# Pairing a minibinder with a strand of dTDP-4-dehydrorhamnose 3,5-epimerase

How do you persuade a strand on a protein's surface to trade water for a partner? Its backbone needs hydrogen bonds, its greasy side chains need cover, and the positive charges around it must be accommodated. That is the problem posed by our site on dTDP-4-dehydrorhamnose 3,5-epimerase, from a candidate-phylum bacterium.

Here is the target: MADFLENYSSQLSQQNYAPQKAIDGVKHIELKQFSEDGGDFIELGRMKEGMLKDIPEFEVQQINYSLMLPGVIKAAHVHKLQDDVWFVPPQQRLVAGLLDVRAESPTKGFVMRVVLGGHKSRLLFIPRGVAHGCANLTRSEVIIFYFSNRHFTPDPSSCDEFRLPWNIFGKEFFTMTKG

And here is our starting binder, 63 residues long: GVVKVLKFDPNGRQIDEFQIFRPYLQRLLDYYASPEYGYEISFSYEPDENTDSLVVSLRPRKR

This is the structural model for those sequences.
């Protein structure tokens, strides 16, 4: 077995292929993609009696989309009552960060880094009490669709929008991973 | 670094707050200053351990 040159040894790092730890209640939902001569079709969600078929306890109350300009970071948000579902088109790529801030969670304090889109047609389910944010590290605009099980309200007596610092996931969390 | 960006409505209310990586800043400025949007762009300094302490404010241009 060939040894590495010693003058590079302090610069070496071993690739880590271990899966990251999962936050309790966070789910990845694979979506069916249908390819036709004229393009692709993806059903993002199907409601049955107001409930999202792929997440039966999730009542869809609001659907939004946001345009993320290159280099924009939108973080960090957390809800006490609201759950969220995120989708990024498979042709695009968005980095999501999750941090479990639930005091009674078996995964409290866990951090997840998820790439949305990236040639995958998936939903990301984010339960209440999990802090979340995203960043566009690409050179193109990214669209994110998000479903919620509550209407947004700005009324302070009923508003369920709480914030943590954008960098709560880690100092270099929103940087491009090295290949 | 990271720059904080504030966006305002025509009445002067803050309607958005986000961050942007500094190398991308000029592209964001060009986007909002374009004829399609016509935002007025101003800069200020706000000490902040979590950013470069530079703040960009985007205000709709009076037409």
């Amino acid at each position: 077995m060939a040894d590495f040159l010693e003058n590079y040894s302090s610069q070496l790092s071993q690739q880590n292929y271990a899966p990251q730890k999962a936050i309790d209640g966070v789910k990845h939902i694979e979506l069916k993609q249908f390819s036709e001569d004229g393009g692709d079709f993806i059903e993002l969600g199907r409601m049955k009696e107001g409930m999202l078929k792929d997440i039966p306890e999730f009542e869809v109350q609001q659907i939004n989309y946001s345009l993320m300009l290159p280099g924009v970071i939108k973080a960090a948000h957390v809800h006490k009552l609201q759950d969220d579902v995120w989708f990024v088109p498979p042709q695009q790529r968005l980095v999501a960060g999750l941090l479990d801030v639930r005091a009674e969670s078996p995964t409290k304090g866990f951090v997840m880094r998820v790439v949305l889109g990236g040639h995958k047609s998936r939903l990301l389910f984010i339960p209440r009490g999990v802090a979340h944010g995203c960043a566009n590290l690409t050179r193109s605009e990214v669209i994110i669709f998000y479903f919620s099980n509550r209407h947004f309200t700005p009324d302070p007596s009923s508003c369920d929008e709480f914030r943590l610092p954008w960098n709560i996931f880690g100092k270099e969390f929103f940087t491009m991973t090295k290949g | 670094g990271v720059v904080k960006v504030l966006k305002f409505d025509p009445n002067g209310r803050q309607i958005d707050e986000f961050q942007i990586f500094r190398p991308y800043l000029q592209r964001l400025l060009d986007y909002y200053a374009s004829p399609e949007y016509g935002y007025e762009i101003s800069f200020s300094y706000e000490p902040d351990e979590n950013t470069d302490s530079l703040v960009v404010s985007l205000r709709p241009r009076k037409r």

The binder's second strand pairs with the target, Gln19 to Ile73 and Phe21 to Gly71. Its helix lies over the target's Leu69 and Pro70, while its Val2 and Asn50 reach the target's Trp166.

Every structure and outcome you will meet is computed, so the effects on binding, however plausible, remain unmeasured. A script chooses the replacements, and each variant is built on and compared with the best design so far, which we call the template.

## V2I and R27E

The V2I and R27E variant will presumably bind on par with the template. On the binder's first strand, Val2 touches the target's Ile73 and Trp166, whereas isoleucine touches only Trp166. In the helix, Glu27 turns a like-charge encounter with the target's Arg139 into a salt bridge, but gives up a backbone hydrogen bond and contact with Pro70. The binder's Tyr24 gains contact with Arg139, and its Asn50 loses a hydrogen bond to Trp166. Gains and losses may cancel, and we keep neither replacement.

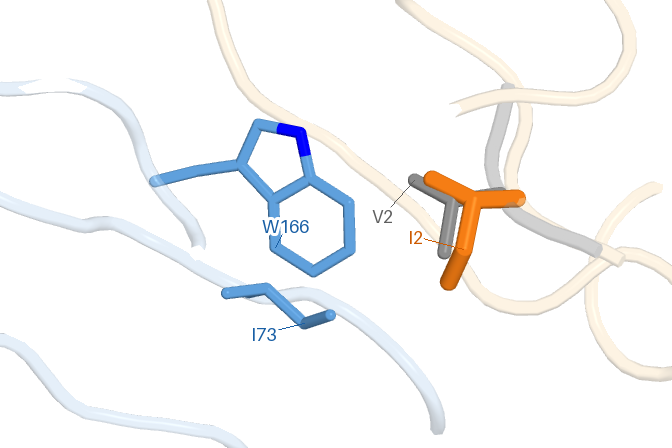
V2I beside the target's Ile73 and Trp166, with the old side chain in gray, the new one in orange and target residues in blue. Here and below, any dashes link polar atoms that lie close in one sampled model; the discussion ignores those that don't recur across predictions.

## Q19Y

Computed scoring places Q19Y above the template. Glutamine and tyrosine both pair with the backbone of the target's Ile73, and both lie against Ile73 and Trp166. So what differs? Probably the quality of that cover, since a flat aromatic ring suits these nonpolar neighbors better than a flexible amide. The binder's Glu17 also settles against the target's Arg163. This variant becomes the template.

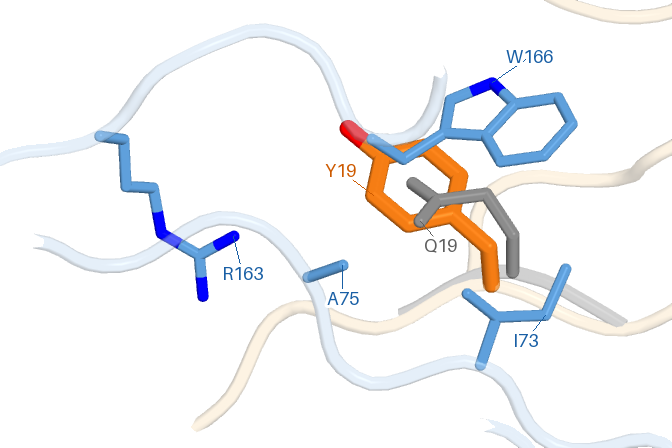
Q19Y with the target's Ile73, Ala75, Arg163 and Trp166.

## R27E

The modeled complex suggests that R27E alone leaves binding essentially unchanged. In this template, the binder's Arg27 only grazes the target's Pro70 and Arg139. Glutamate rests on Pro70 without forming a salt bridge, and the binder's Tyr24 again meets Arg139. With so little engagement, the charge here seems to matter little. Arg27 stays.

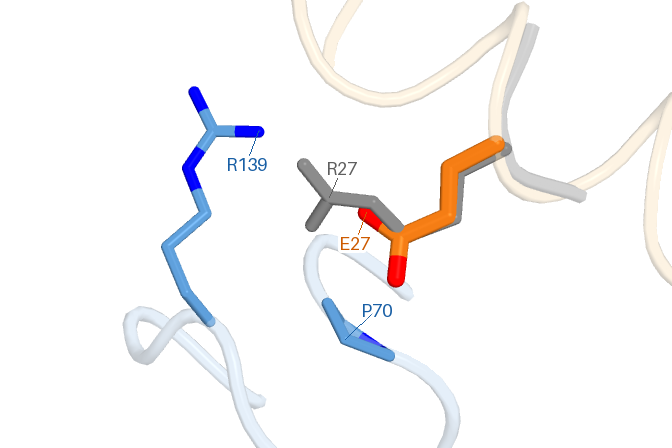
R27E near the target's Pro70 and Arg139.

## V2Y and I20L

Relative to the template, V2Y with I20L is predicted to weaken the interaction. Both strand positions keep their target partners, Ile73 and Trp166 for position 2, Gly71 and Val72 for position 20. Next door, however, the binder's Glu17 lets go of the target's Arg163, and its Tyr19 loses side-chain contact with Ile73. A bulky ring at position 2 may crowd that cluster, though this pair alone cannot tell us. We drop both.

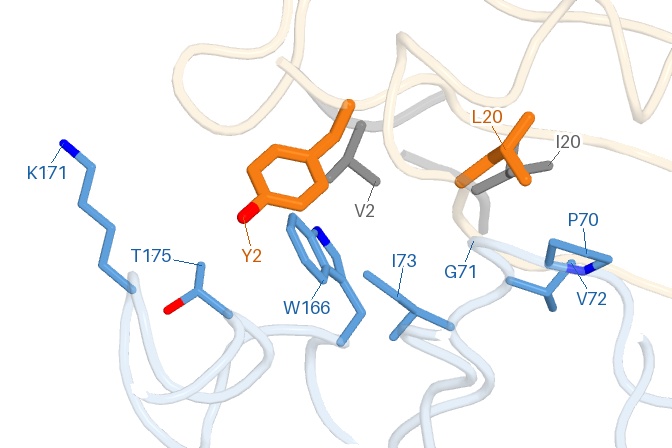
V2Y and I20L with target residues including Gly71, Val72, Ile73 and Trp166.

## F18I and F21Y

We can expect the F18I and F21Y variant to bind more weakly than the template. Ile18 keeps phenylalanine's contacts with the target's Val72 and Lys74. Tyr21 keeps the strand pairing and hydrogen-bonds to the backbone of the target's Phe174, but loses nonpolar contact with Leu137 and Phe174. The binder's Val2 and Tyr19 side chains slip off Ile73, and its Tyr24 loses a hydrogen bond to Leu137, although its Tyr31 gains the target's Leu67. Perhaps satisfying the hydroxyl disturbs the fit, but either replacement could be responsible. Neither is kept.

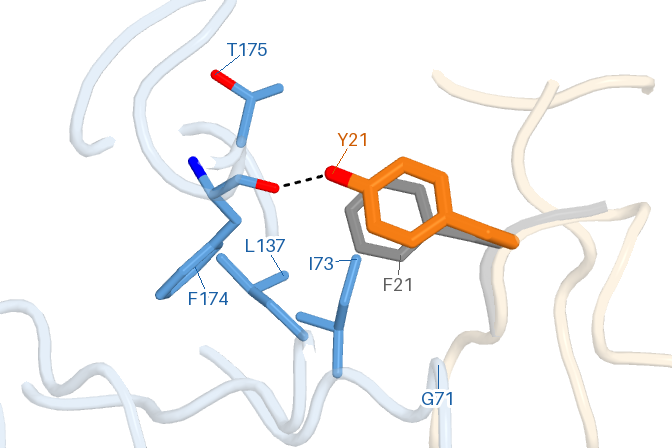
F21Y among the target's Gly71, Ile73, Leu137 and Phe174.

## Y24R and N50V

The calculation puts Y24R with N50V level with the template. In the binder's helix, Arg24 still covers the target's Pro70 and Gly71, moves its hydrogen bond from the backbone of Leu137 to that of Thr138, and brings a positive charge near Arg139. In the loop, Val50 keeps the backbone bond to the target's Trp166 and trades a hydrogen bond with Asn167 for nonpolar contact with Trp166. These look like even exchanges, and the template stands.

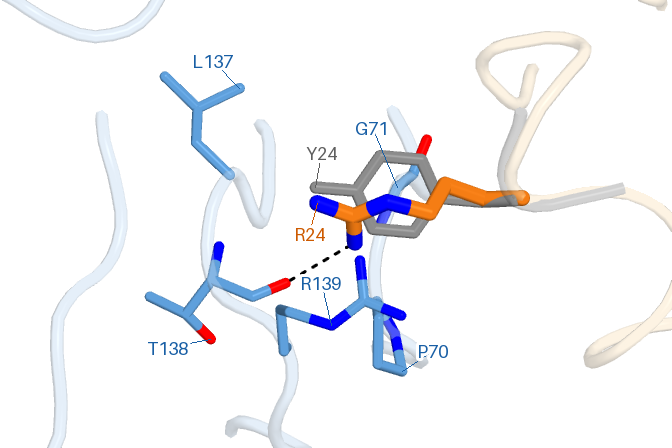
Y24R with the target's Pro70, Gly71, Leu137, Thr138 and Arg139.

## P10E

Modeling suggests that P10E neither tightens nor loosens binding. This binder loop position makes no lasting contact with the target as either proline or glutamate, so the new charge has no partner. We keep proline.

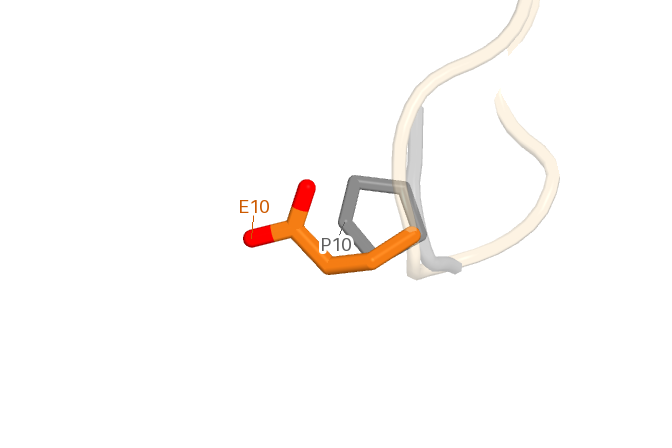
P10E, with no target residue close enough to be drawn.

## Y24L

Against the template, Y24L makes the predicted interaction neither stronger nor weaker. Leucine still touches the target's Pro70, but gives up tyrosine's contact with Gly71 and its hydrogen bond to Leu137. The binder's Val2 also leaves Ile73. Tyrosine, arginine and leucine all cover the proline, which may be most of what this position needs to do. Tyr24 remains.

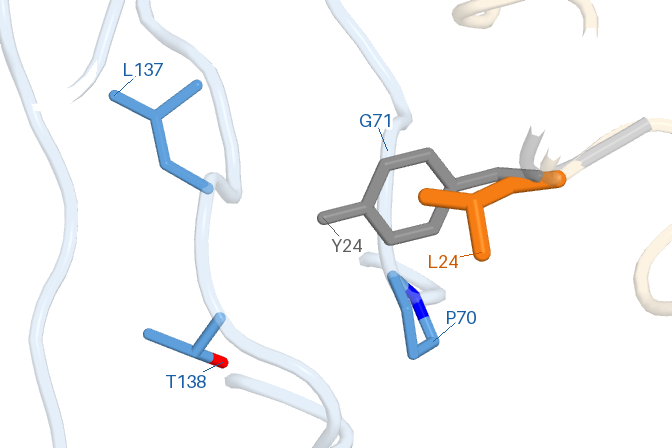
Y24L beside the target's Pro70, Gly71, Leu137 and Thr138.

## Y19Q and F21Y

The Y19Q and F21Y variant will presumably bind far more weakly than the template. Gln19 keeps the same target partners but takes away the ring that helped earlier. Tyr21 again bonds to the backbone of the target's Phe174, this time keeping Leu137 and losing side-chain contact with Gly71. The binder's Glu17 releases Arg163, and its Val2 leaves Ile73. Reversing Q19Y likely explains part of the drop, and its size suggests that Tyr21 adds a cost. We discard both.

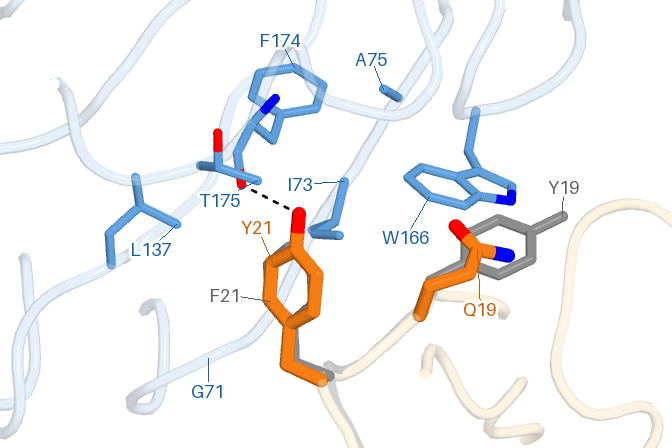
Y19Q and F21Y with target residues including Gly71, Ile73, Trp166 and Phe174.

## V2M and F21L

Computed scoring places V2M with F21L far below the template. Met2 keeps valine's contacts with the target's Ile73 and Trp166. Leu21 retains the backbone pairing, but its side chain touches only Ile73, abandoning Gly71, Leu137 and Phe174. Along the binder's strand, Glu17, Tyr19 and Ile20 lose side-chain contact with the target's Arg163, Ile73 and Val72, respectively. The whole strand seems less well seated, though we cannot apportion the blame. Neither goes forward.

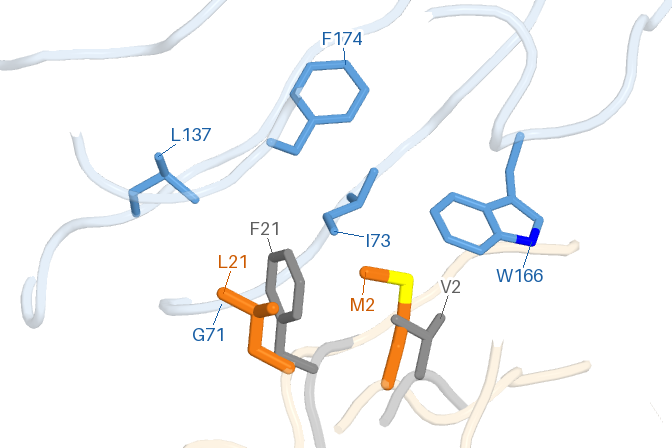
V2M and F21L with the target's Gly71, Ile73, Leu137, Trp166 and Phe174.

## E17R

The modeled complex suggests that E17R does not change binding. You might expect trouble from placing arginine beside the target's Arg163. But this binder strand residue hydrogen-bonds to Arg163 through its backbone, and both that bond and the side-chain contact survive. Water may screen the like charges. Glu17 stays.

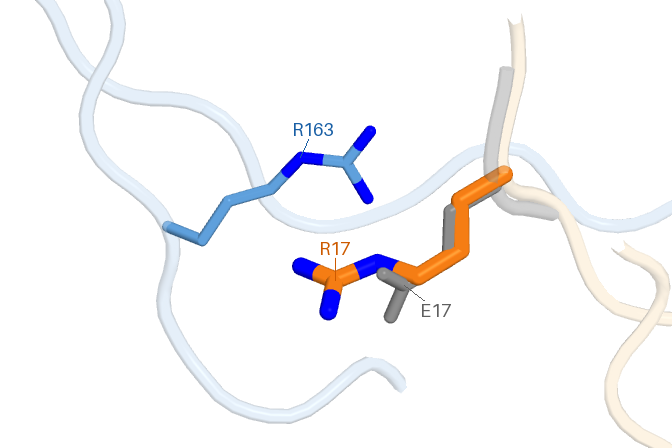
E17R next to the target's Arg163.

## Y19E

Relative to the template, Y19E weakens the predicted interaction. The binder's Glu19 keeps the strand pairing, still touches the target's Ile73 and Trp166, and even adds a salt bridge to Arg163. Why is that not enough? A carboxylate is costly to strip of water and is probably poor cover for those two nonpolar residues. We keep tyrosine.

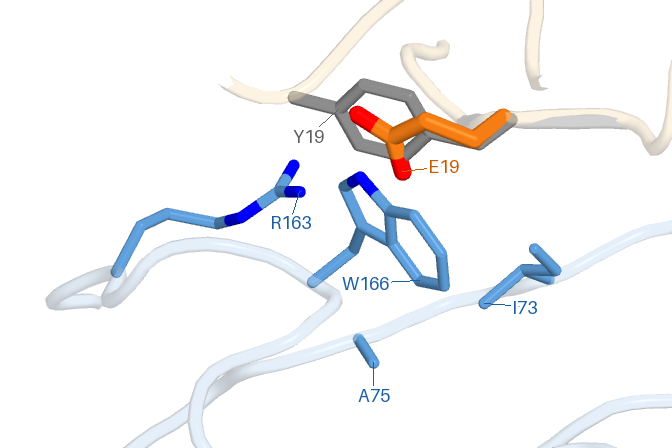
Y19E with the target's Ile73, Ala75, Arg163 and Trp166.

## D16K

The D16K variant is expected to bind on par with the template. On the binder's second strand, a salt bridge to the target's Lys74 gives way to two neighboring positive charges. That the reversal goes unpunished suggests a solvent-exposed pair that contributes little. Asp16 is retained.

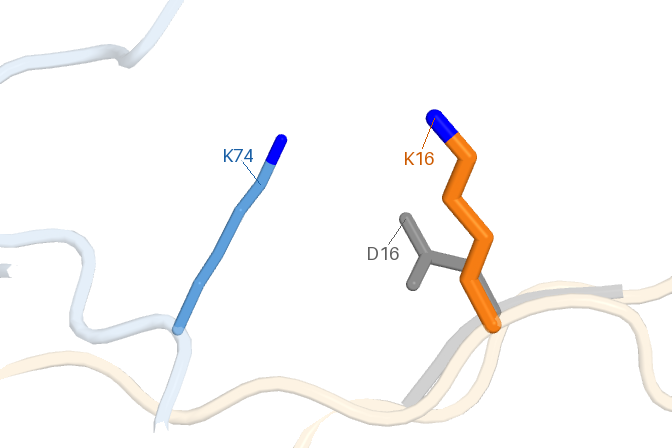
D16K near the target's Lys74.

## Y19W and I20T

The calculation places Y19W with I20T below the template. Trp19 keeps tyrosine's target partners, while Thr20 exchanges nonpolar contact with the target's Gly71 and Val72 for a hydrogen bond to the Gly71 backbone. The binder's Glu17 loses side-chain contact with Arg163, and its Tyr32 gains Leu69. The larger ring may fit less well, or the polar threonine may be a poor trade. Both are set aside.

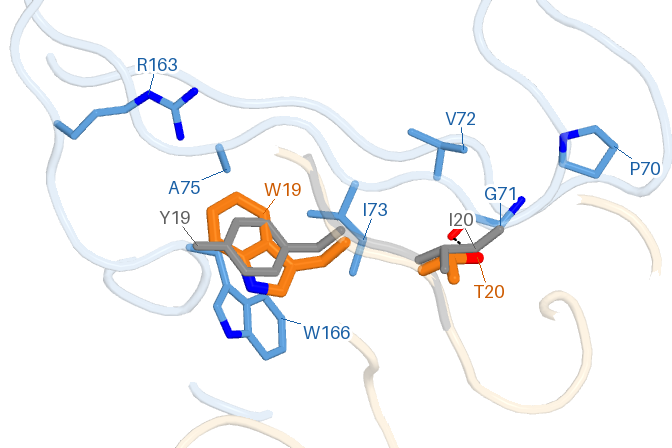
Y19W and I20T with target residues including Gly71, Val72, Ile73 and Trp166.

## I20L

Modeling suggests that I20L alone leaves binding as it is. Leucine covers the target's Gly71 and Val72 as isoleucine does, and in the binder's helix Tyr32 takes over from Leu28 against the target's Leu69. This points to V2Y as the likelier culprit when the two came together. Ile20 stays.

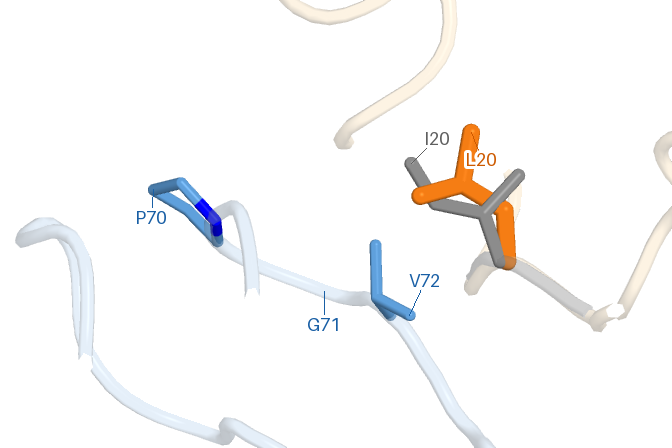
I20L against the target's Pro70, Gly71 and Val72.

## F21I and Y37Q

Compared with the template, F21I with Y37Q is predicted to strengthen the interaction. Ile21 keeps the backbone pairing and still touches the target's Gly71 and Ile73, but no longer reaches Leu137 or Phe174. Binder loop position 37 has no lasting target contact before or after. The binder's Val2 and Tyr19 side chains lose Ile73, and its Leu28 loses Leu69.

The contacts do not explain this gain. Isoleucine's branching favors a strand conformation more than leucine's does, which might help, but we cannot separate that from Y37Q. Both enter the template.

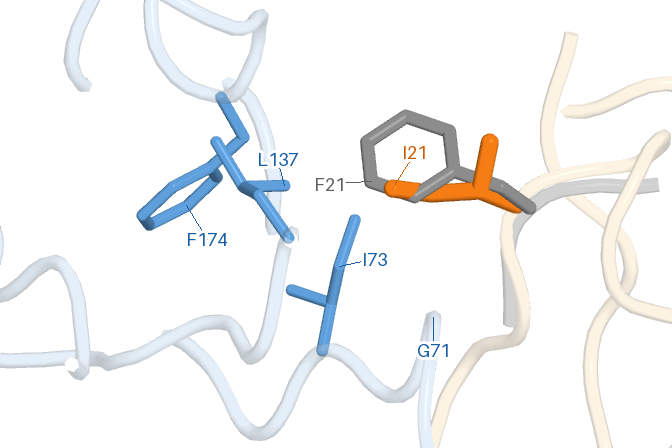
F21I with the target's Gly71, Ile73, Leu137 and Phe174.

## I20V and R27E

The I20V and R27E variant will presumably match this new template in binding. The shorter Val20 keeps the target's Gly71 but loses Val72. Where Arg27 only brushes the target's Arg139, Glu27 forms a salt bridge and touches Pro70, and the binder's Tyr24 meets Arg139 too. The changes may offset one another or both be minor. We keep neither.

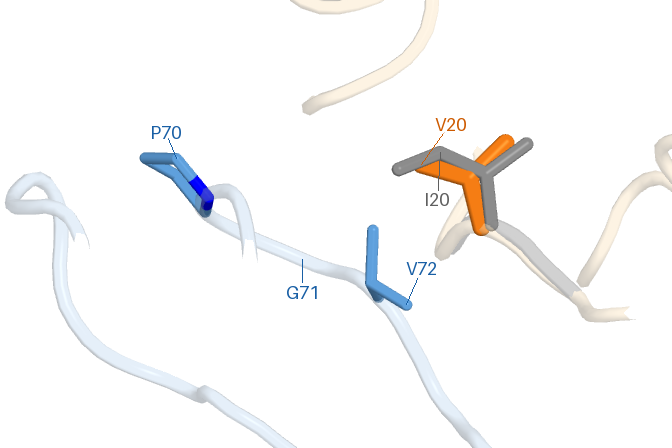
I20V beside the target's Pro70, Gly71 and Val72.

## What this target wants from a binder

Our best design carries Q19Y, F21I and Y37Q: GVVKVLKFDPNGRQIDEFYIIRPYLQRLLDYYASPEQGYEISFSYEPDENTDSLVVSLRPRKR

It is predicted to bind far better than the starting design, and its interface is modeled with confidence.

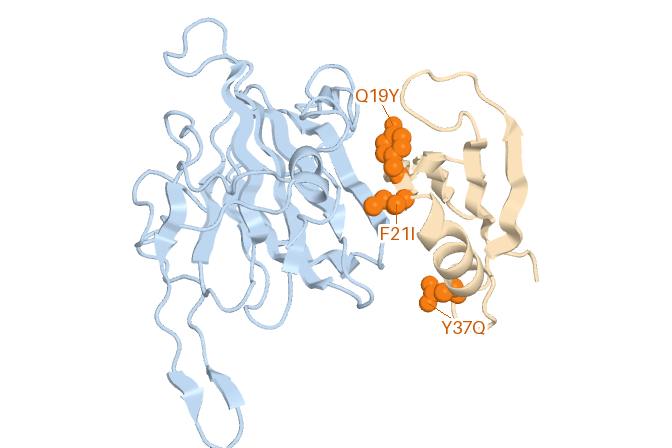
The final complex, with the target in pale blue, the binder in pale orange and side chains that differ from the start as orange spheres.

The predictions favor a binder strand that pairs with the target's Ile73 and Gly71 through positions 19 and 21. Tyrosine at 19, against the target's Trp166, is the clearest preference, beating both glutamine and glutamate. At 21 they favor isoleucine, at least alongside Gln37, while variants carrying tyrosine or leucine there fare worse. Binder positions 18 and 20 cover the target's Val72 with phenylalanine and an aliphatic side chain, isoleucine or leucine.

Around that core, the modeled binder holds the target's Trp166 with a compact Val2, Pro70 with a tolerant position 24, Leu69 with Tyr31 and Tyr32, and Asn167 with Asn50. The predictions argue against a bulky ring at position 2 and, more tentatively, against trading nonpolar cover for polar bonds along the strand. Charge reversals at binder positions 16, 17 and 27 bring no computed gain, so the predictions favor attention to strand pairing and nonpolar fit over salt bridges at the rim.